Look first at an arginine on one of the target's helices. It offers a binder a positive charge to pair with and a long carbon stem to lean against, and it lies near the strand that closes out the chain. Our target is a ribbon-helix-helix CopG family protein from Micromonospora.

Here is its sequence: MTEASSALTKVTVNLIPRGVDALERACARTRDTKTDTINRAIVVHALVLELVERGGGHLTVRHPNGSIERVHLL

And here is our starting nanobody: DVQLQASGGGSVQAGGSLRLSCVASQNIDDLDEIGWYRQVPGSQRERVALIAAIFAIYAGSVEGRFTISRDNAKNSIYLQMNNLKPEDSAVYYCRAKKGREYWGQGTQVTVSS

Modelled complex:
């Protein structure tokens, strides 16, 4: 990948301690950089929002034993 | 260690409502998850509703009737139980996870037909 600075947007944020812990656990699991992990998390979150809307306000999880759970965004 | 105190149980007729409360010894946002389980004598505890990160997750049997909520200022979660049915009768337990599991004392909910 070329270093095309015009293709990137800089955002400065403060992470709460729980966010730092989650970022570190994710980085350790996948061995990705913090930057890659944050970008992936943002894209995943946007997809979850869209899927919940398509699902009528929730997602449905079917467990292997046949039980069902409904997942709502807070 | 996380300490949990549950309250709000009682007896109601079918179709009635109850609100359970659970006070934690630390901020709800510091927990991996927190929520409600219930147990009928002779059975294992079953998950009813919980908060994990940005999600509220409900057992299918209570979805639409029960609502879990949190109040971080009071280190508390609540379970609003509407349209109660006799099969909702159980001891309800508050449970939190922060690395390991922590359980509160149960509060009895009894729904008569």
């Amino acid at each position: 990948m070329t270093e095309a600075s015009s293709a990137l947007t800089k955002v400065t944020v403060n992470l709460i301690p729980r966010g730092v812990d989650a970022l570190e656990r994710a980085c350790a699991r996948t061995r990705d950089t913090k930057t890659d992990t944050i970008n992936r998390a943002i894209v995943v979150h946007a997809l979850v929002l869209e899927l919940v809307e398509r699902g009528g306000g929730h997602l449905t999880v079917r467990h292997p034993n046949g039980s069902i759970e409904r997942v709502h965004l807070l | 260690d996380v300490q949990l105190q549950a309250s709000g149980g009682g007896s109601v007729q079918a179709g009635g409502s109850l609100r359970l409360s659970c006070v934690a010894s630390q901020n709800i946002d510091d927990l991996d998850e927190i929520g409600w389980y219930r147990q009928v004598p002779g059975s294992q505890r079953e998950r009813v509703a919980l908060i994990a990160a940005i999600f509220a997750i409900y057992a299918g049997s209570v979805e639409g009737r029960f609502t879990i909520s949190r109040d971080n200022a009071k280190n508390s979660i609540y379970l609003q139980m509407n349209n109660l049915k006799p099969e909702d009768s159980a001891v309800y337990y508050c449970r939190a996870k922060k690395g390991r599991e922590y359980w509160g004392q149960g509060t009895q909910v009894t729904v008569s037909s």

Every verdict on binding comes from a prediction, and the structures too are computed, not measured. Numbering runs sequentially along each chain, not by an antibody scheme, so that arginine is target R18. Residues belong to the nanobody unless I assign them to the target.

At the start, the CDR2 region lies alongside the target's last strand. I54, A56, Y58 and G60 form backbone hydrogen bonds with target L74, H72, R70 and I68, respectively. Each round builds on the best design so far, the parent sequence.

## Round 1: positions 55 and 58

We begin in CDR2 with F55L and Y58G, and predicted binding is weaker. Leucine keeps phenylalanine's contacts with target V71 and L73 but falls short of target V48. Glycine preserves the backbone bond but has no ring to rest on target H72, which also loses its hydrogen bond from E63. Either substitution could be responsible.

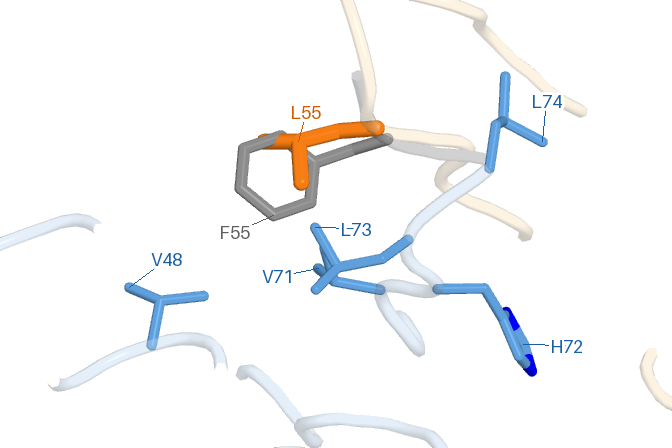
F55L beside target V48 and V71 to L74, with the old side chain gray, the new one orange and target residues blue. Only one of the repeated predictions is pictured each time, with dashes for its possible hydrogen bonds; the text follows the consensus of the predictions, so the two can differ.

## Round 2: positions 55 and 56

With F55G and A56N, the design scores below the parent sequence. Glycine gives up the ring's hydrophobic packing. Asparagine keeps the backbone bond to target H72, but neither it nor I51 now rests against target L74. Lost nonpolar contact is a plausible cause.

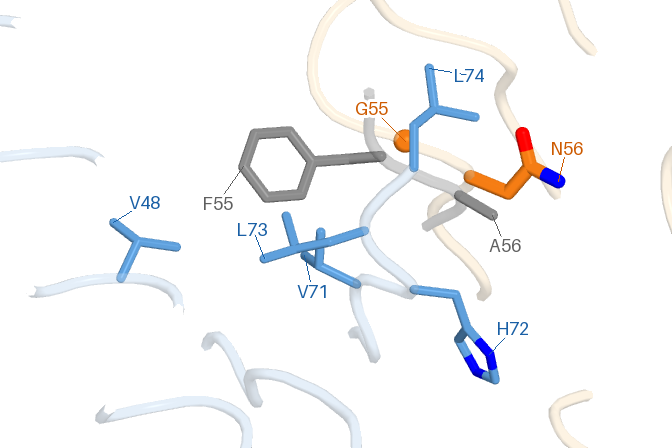
F55G and A56N with target V48 and V71 to L74.

## Round 3: positions 31 and 53

Pairing L31Q in CDR1 with A53D in CDR2 is predicted to be harmless. Position 31 only grazes target R18 either way. D53 and D30 gain salt bridges to that arginine, while F55 loses target V48, so gains and losses may cancel. We keep the parent sequence.

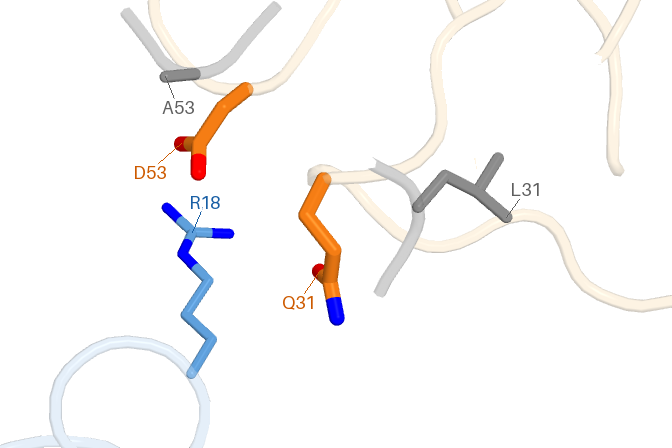
A53D and L31Q around target R18.

## Round 4: positions 53 and 54

Next come A53G and I54V, which leave predicted binding about level. Position 53 stays at the fringe, and valine, branched like isoleucine, preserves both the packing on target L73 and the backbone bond. Neither substitution is kept.

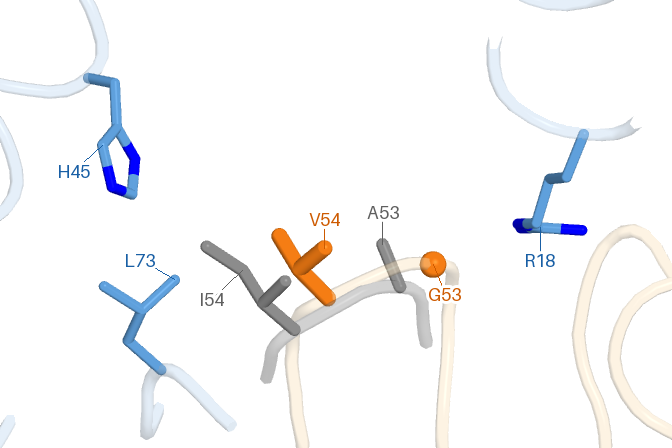
I54V and A53G with target R18, H45 and L73.

## Round 5: positions 54 and 57

The variant with I54M and I57M is predicted to bind more weakly. M54 adds a contact with target H45, but M57 keeps only target V71, losing target E69. Perhaps flexible methionine suits this strand less well than branched isoleucine.

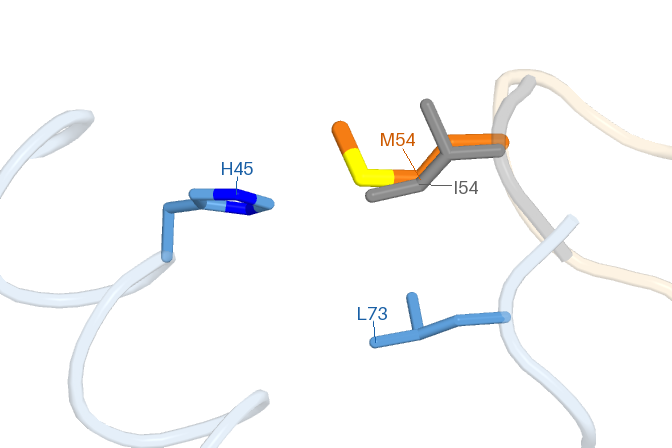
I54M with target H45 and L73.

## Round 6: positions 51 and 56

Now take I51L and A56S, which score about the same as the parent sequence. L51 eases away from target L74 and F55 loses target V48, but little serine does alanine's job, bonding to target H72 and touching target L74. The starting design remains our parent sequence.

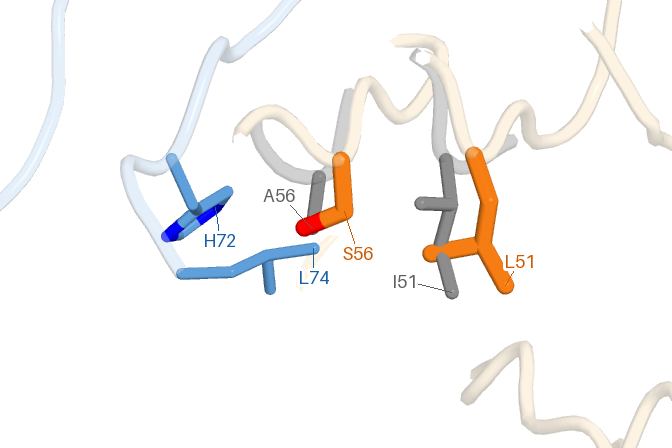
A56S and I51L beside target H72 and L74.

## Round 7: positions 32 and 55

Together, D32Y in CDR1 and F55Y in CDR2 are predicted to be helpful. Their own contacts don't explain it: position 32 has no stable partner before or after, and Y55 gives up phenylalanine's packing on target V48, V71 and L73. I54 also leaves target L73.

But look at target R18, which gains a salt bridge from D30 and packing from L31 and A53. The interface may be shifting toward the helix. Both tyrosines enter the parent sequence.

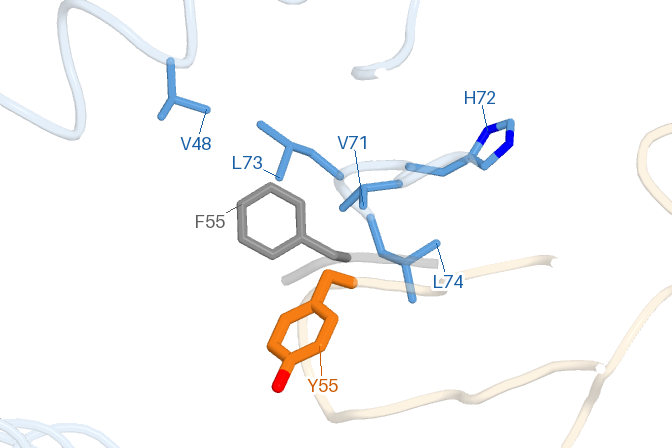
F55Y with target V48 and V71 to L74.

## Round 8: positions 53 and 56

After A53P and A56G, predicted binding is far weaker. Proline still meets target R18, and glycine keeps its backbone bond while losing the packing on target L74. That seems little for so large a drop. A rigid proline and a flexible glycine might also unsettle CDR2.

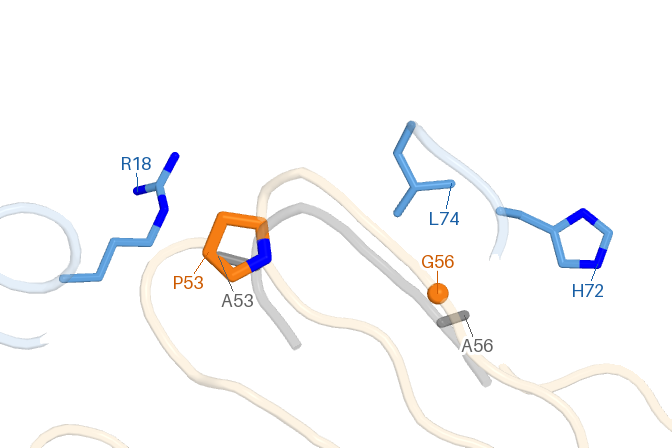
A56G and A53P with target R18, H72 and L74.

## Round 9: positions 30 and 55

Combining D30N with the reversal Y55F scores far below the parent sequence. Phenylalanine recovers its old hydrophobic contacts, but neutral N30 loses the salt bridge to target R18. L31 and A53 leave that arginine too, and the nanobody's own R70 brings a like charge near it. Restored strand packing apparently cannot make up for this.

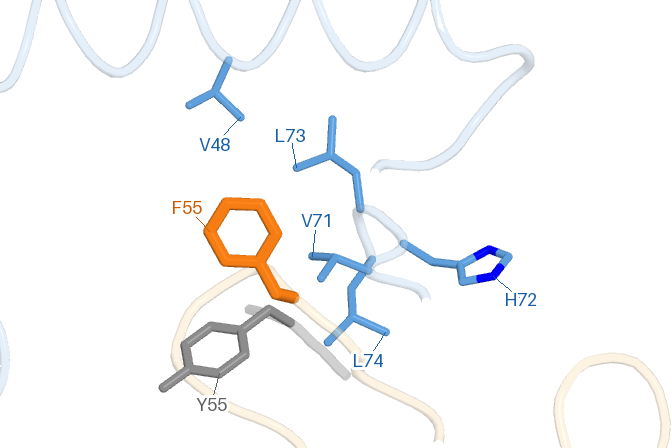
Y55F with target V48 and V71 to L74.

## Round 10: positions 53 and 57

The pair A53Q and I57E is predicted to be very harmful. The nanobody can no longer be placed reliably, so we have no new contacts to read. I57 lies against target E69 and V71 in the parent sequence, and a glutamate there might be repelled by the target's own.

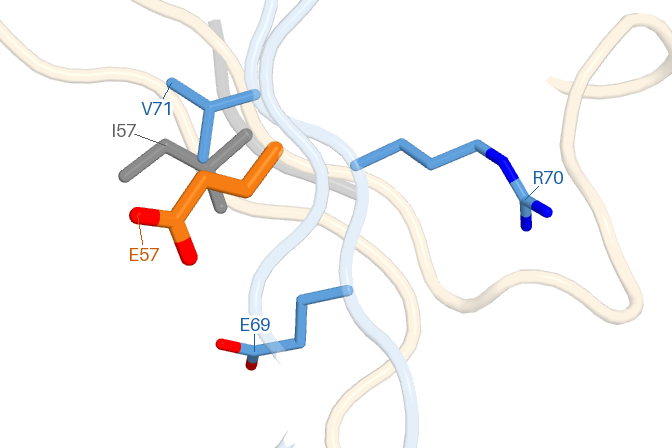
I57E with target E69, R70 and V71.

## Round 11: positions 54 and 55

Here Y55F comes with I54V, and the design is predicted to bind more weakly. Both residues gain packing on target L73, and F55 on target V71, while A53 loses target R18 and I51 loses target L74. Since valine is tolerated in round 4, suspicion falls on phenylalanine, although it is not tested alone.

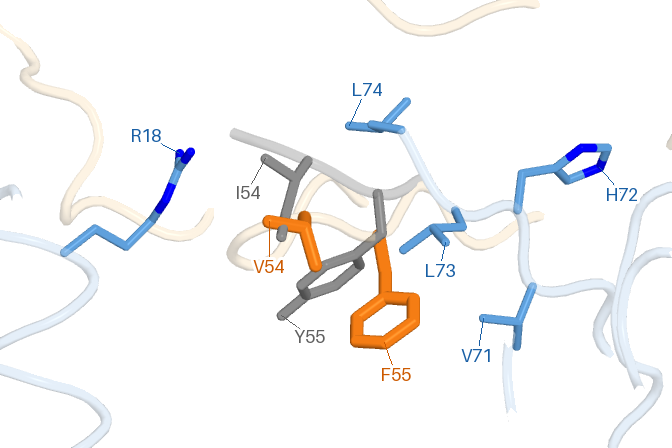
I54V and Y55F with target R18 and V71 to L74.

## Round 12: positions 58 and 97

With Y58W in CDR2 and K97W in CDR3, the design scores above the parent sequence. W58 keeps the backbone bond but loses the packing on target H72. Where lysine has no lasting partner, W97 hydrogen-bonds to target D21 and lies against target D21 and R25.

Y32 also settles onto target P17 and R18, although some contacts go, including D30's salt bridge. Broader coverage of the helix may explain the gain. We carry both tryptophans forward.

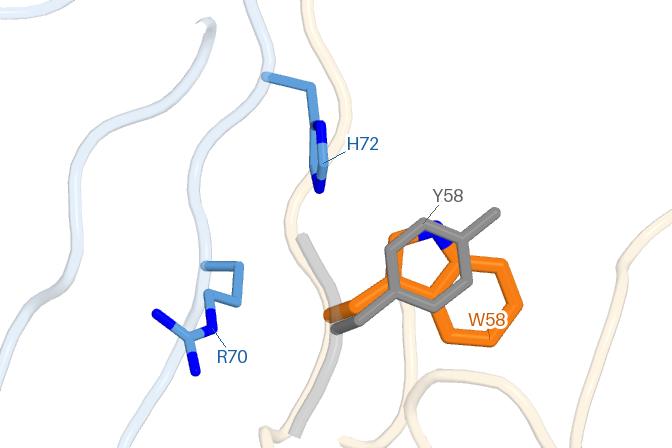
Y58W beside target R70 and H72.

## Round 13: positions 29 and 30

In CDR1, D29Y and D30E make little difference to predicted binding. D29's backbone hydrogen bond to target R18 disappears, as does D30's glancing contact, and neither replacement finds a steady partner. These contacts look dispensable at this stage, and the parent sequence stays.

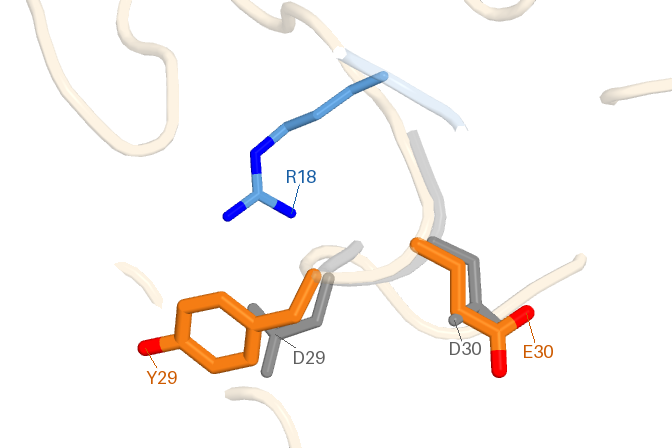
D29Y and D30E with target R18.

## Round 14: positions 32 and 57

Put Y32H together with I57E, and predicted binding is much weaker. No trustworthy arrangement of the complex emerges. Histidine may not replace tyrosine's packing on target P17, R18 and D21, but I57E is shared with round 10, making it a suspect again.

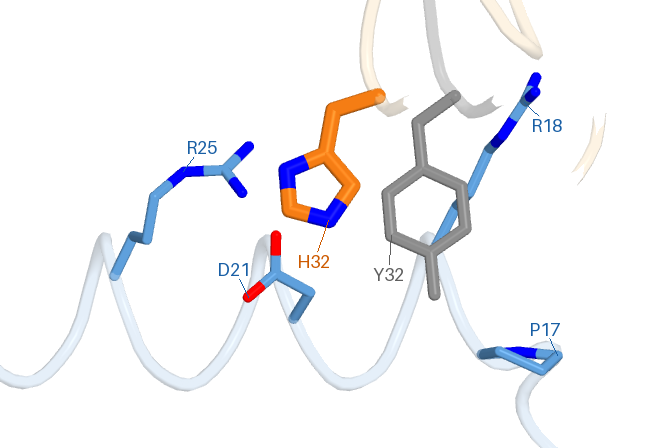
Y32H with target P17, R18, D21 and R25.

## Round 15: positions 52 and 54

The design carrying A52D and I54F is predicted to bind more tightly. Alanine only brushes target L74, whereas D52 presses against target R18 and forms a salt bridge, and E33 now pairs with that arginine too. F54 keeps the backbone bond, and its larger ring reaches target I16.

These gains seem to outweigh the loss of D29's hydrogen bond and some packing by Y32 and W97. Both substitutions join the parent sequence.

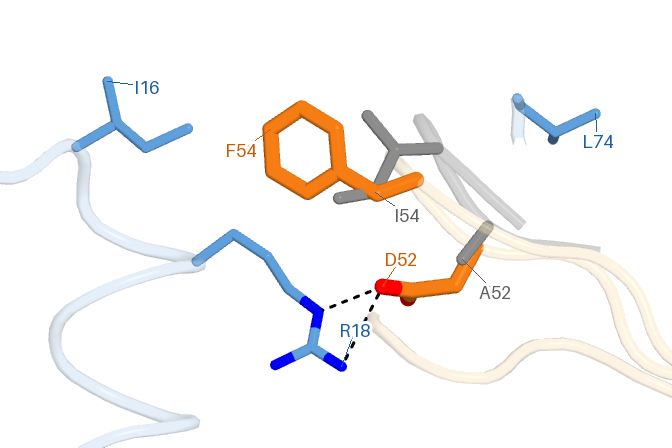
I54F and A52D with target I16, R18 and L74.

## Round 16: positions 32 and 57

With Y32L and I57P, the variant scores far below the parent sequence. Its placement is too uncertain to give contacts. Leucine cannot reproduce tyrosine's hydrogen bond to the backbone of target R18, and proline may distort the pairing strand, so either could be at fault.

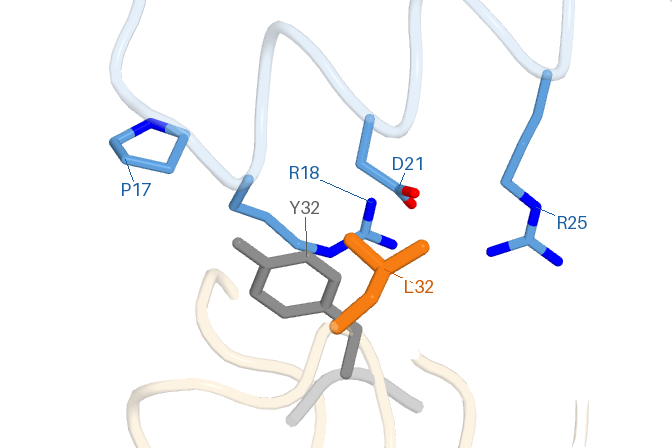
Y32L laid onto the earlier design's pose, with target P17, R18, D21 and R25.

## What the predictions favor

The best design is the one from round 15, carrying D32Y, A52D, I54F, F55Y, Y58W and K97W. It is predicted to bind far more tightly than the start, with a confidently modelled interface.

Here is its sequence: DVQLQASGGGSVQAGGSLRLSCVASQNIDDLYEIGWYRQVPGSQRERVALIDAFYAIWAGSVEGRFTISRDNAKNSIYLQMNNLKPEDSAVYYCRAWKGREYWGQGTQVTVSS

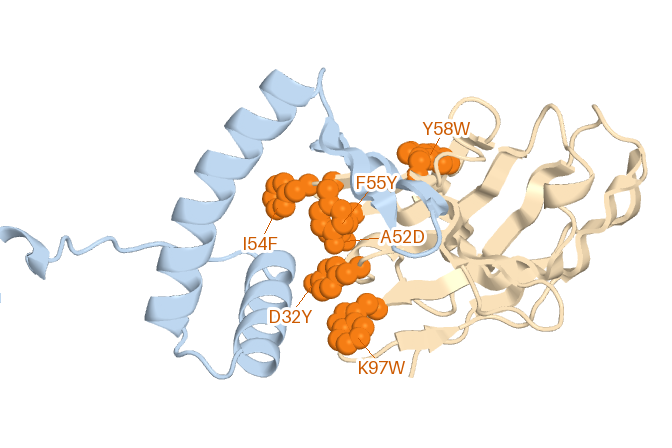
The final complex, with the target pale blue, the nanobody pale orange and side chains that differ from the start as orange spheres.

So what does this target want? Substitutions come in pairs here, so individual preferences are inferences. Along the target's strand, the predictions favor backbone pairing through positions 54, 56, 58 and 60, supported by salt bridges from R47 to target E69 and from E63 to target R70. They favor aromatic rings at 54 and 58, a small alanine or serine at 56, and isoleucine at 57.

At the helix, they favor acids and polar aromatics. E33 and D52 pair with the charge of target R18, Y32 and Y55 hydrogen-bond to that residue, and W97 reaches target D21 and R25.

They disfavor designs with glutamate, proline or methionine at 57, or glycine or asparagine at 56. And once the contacts around target R18 are in place, they disfavor trading them for the hydrophobic packing of phenylalanine at 55.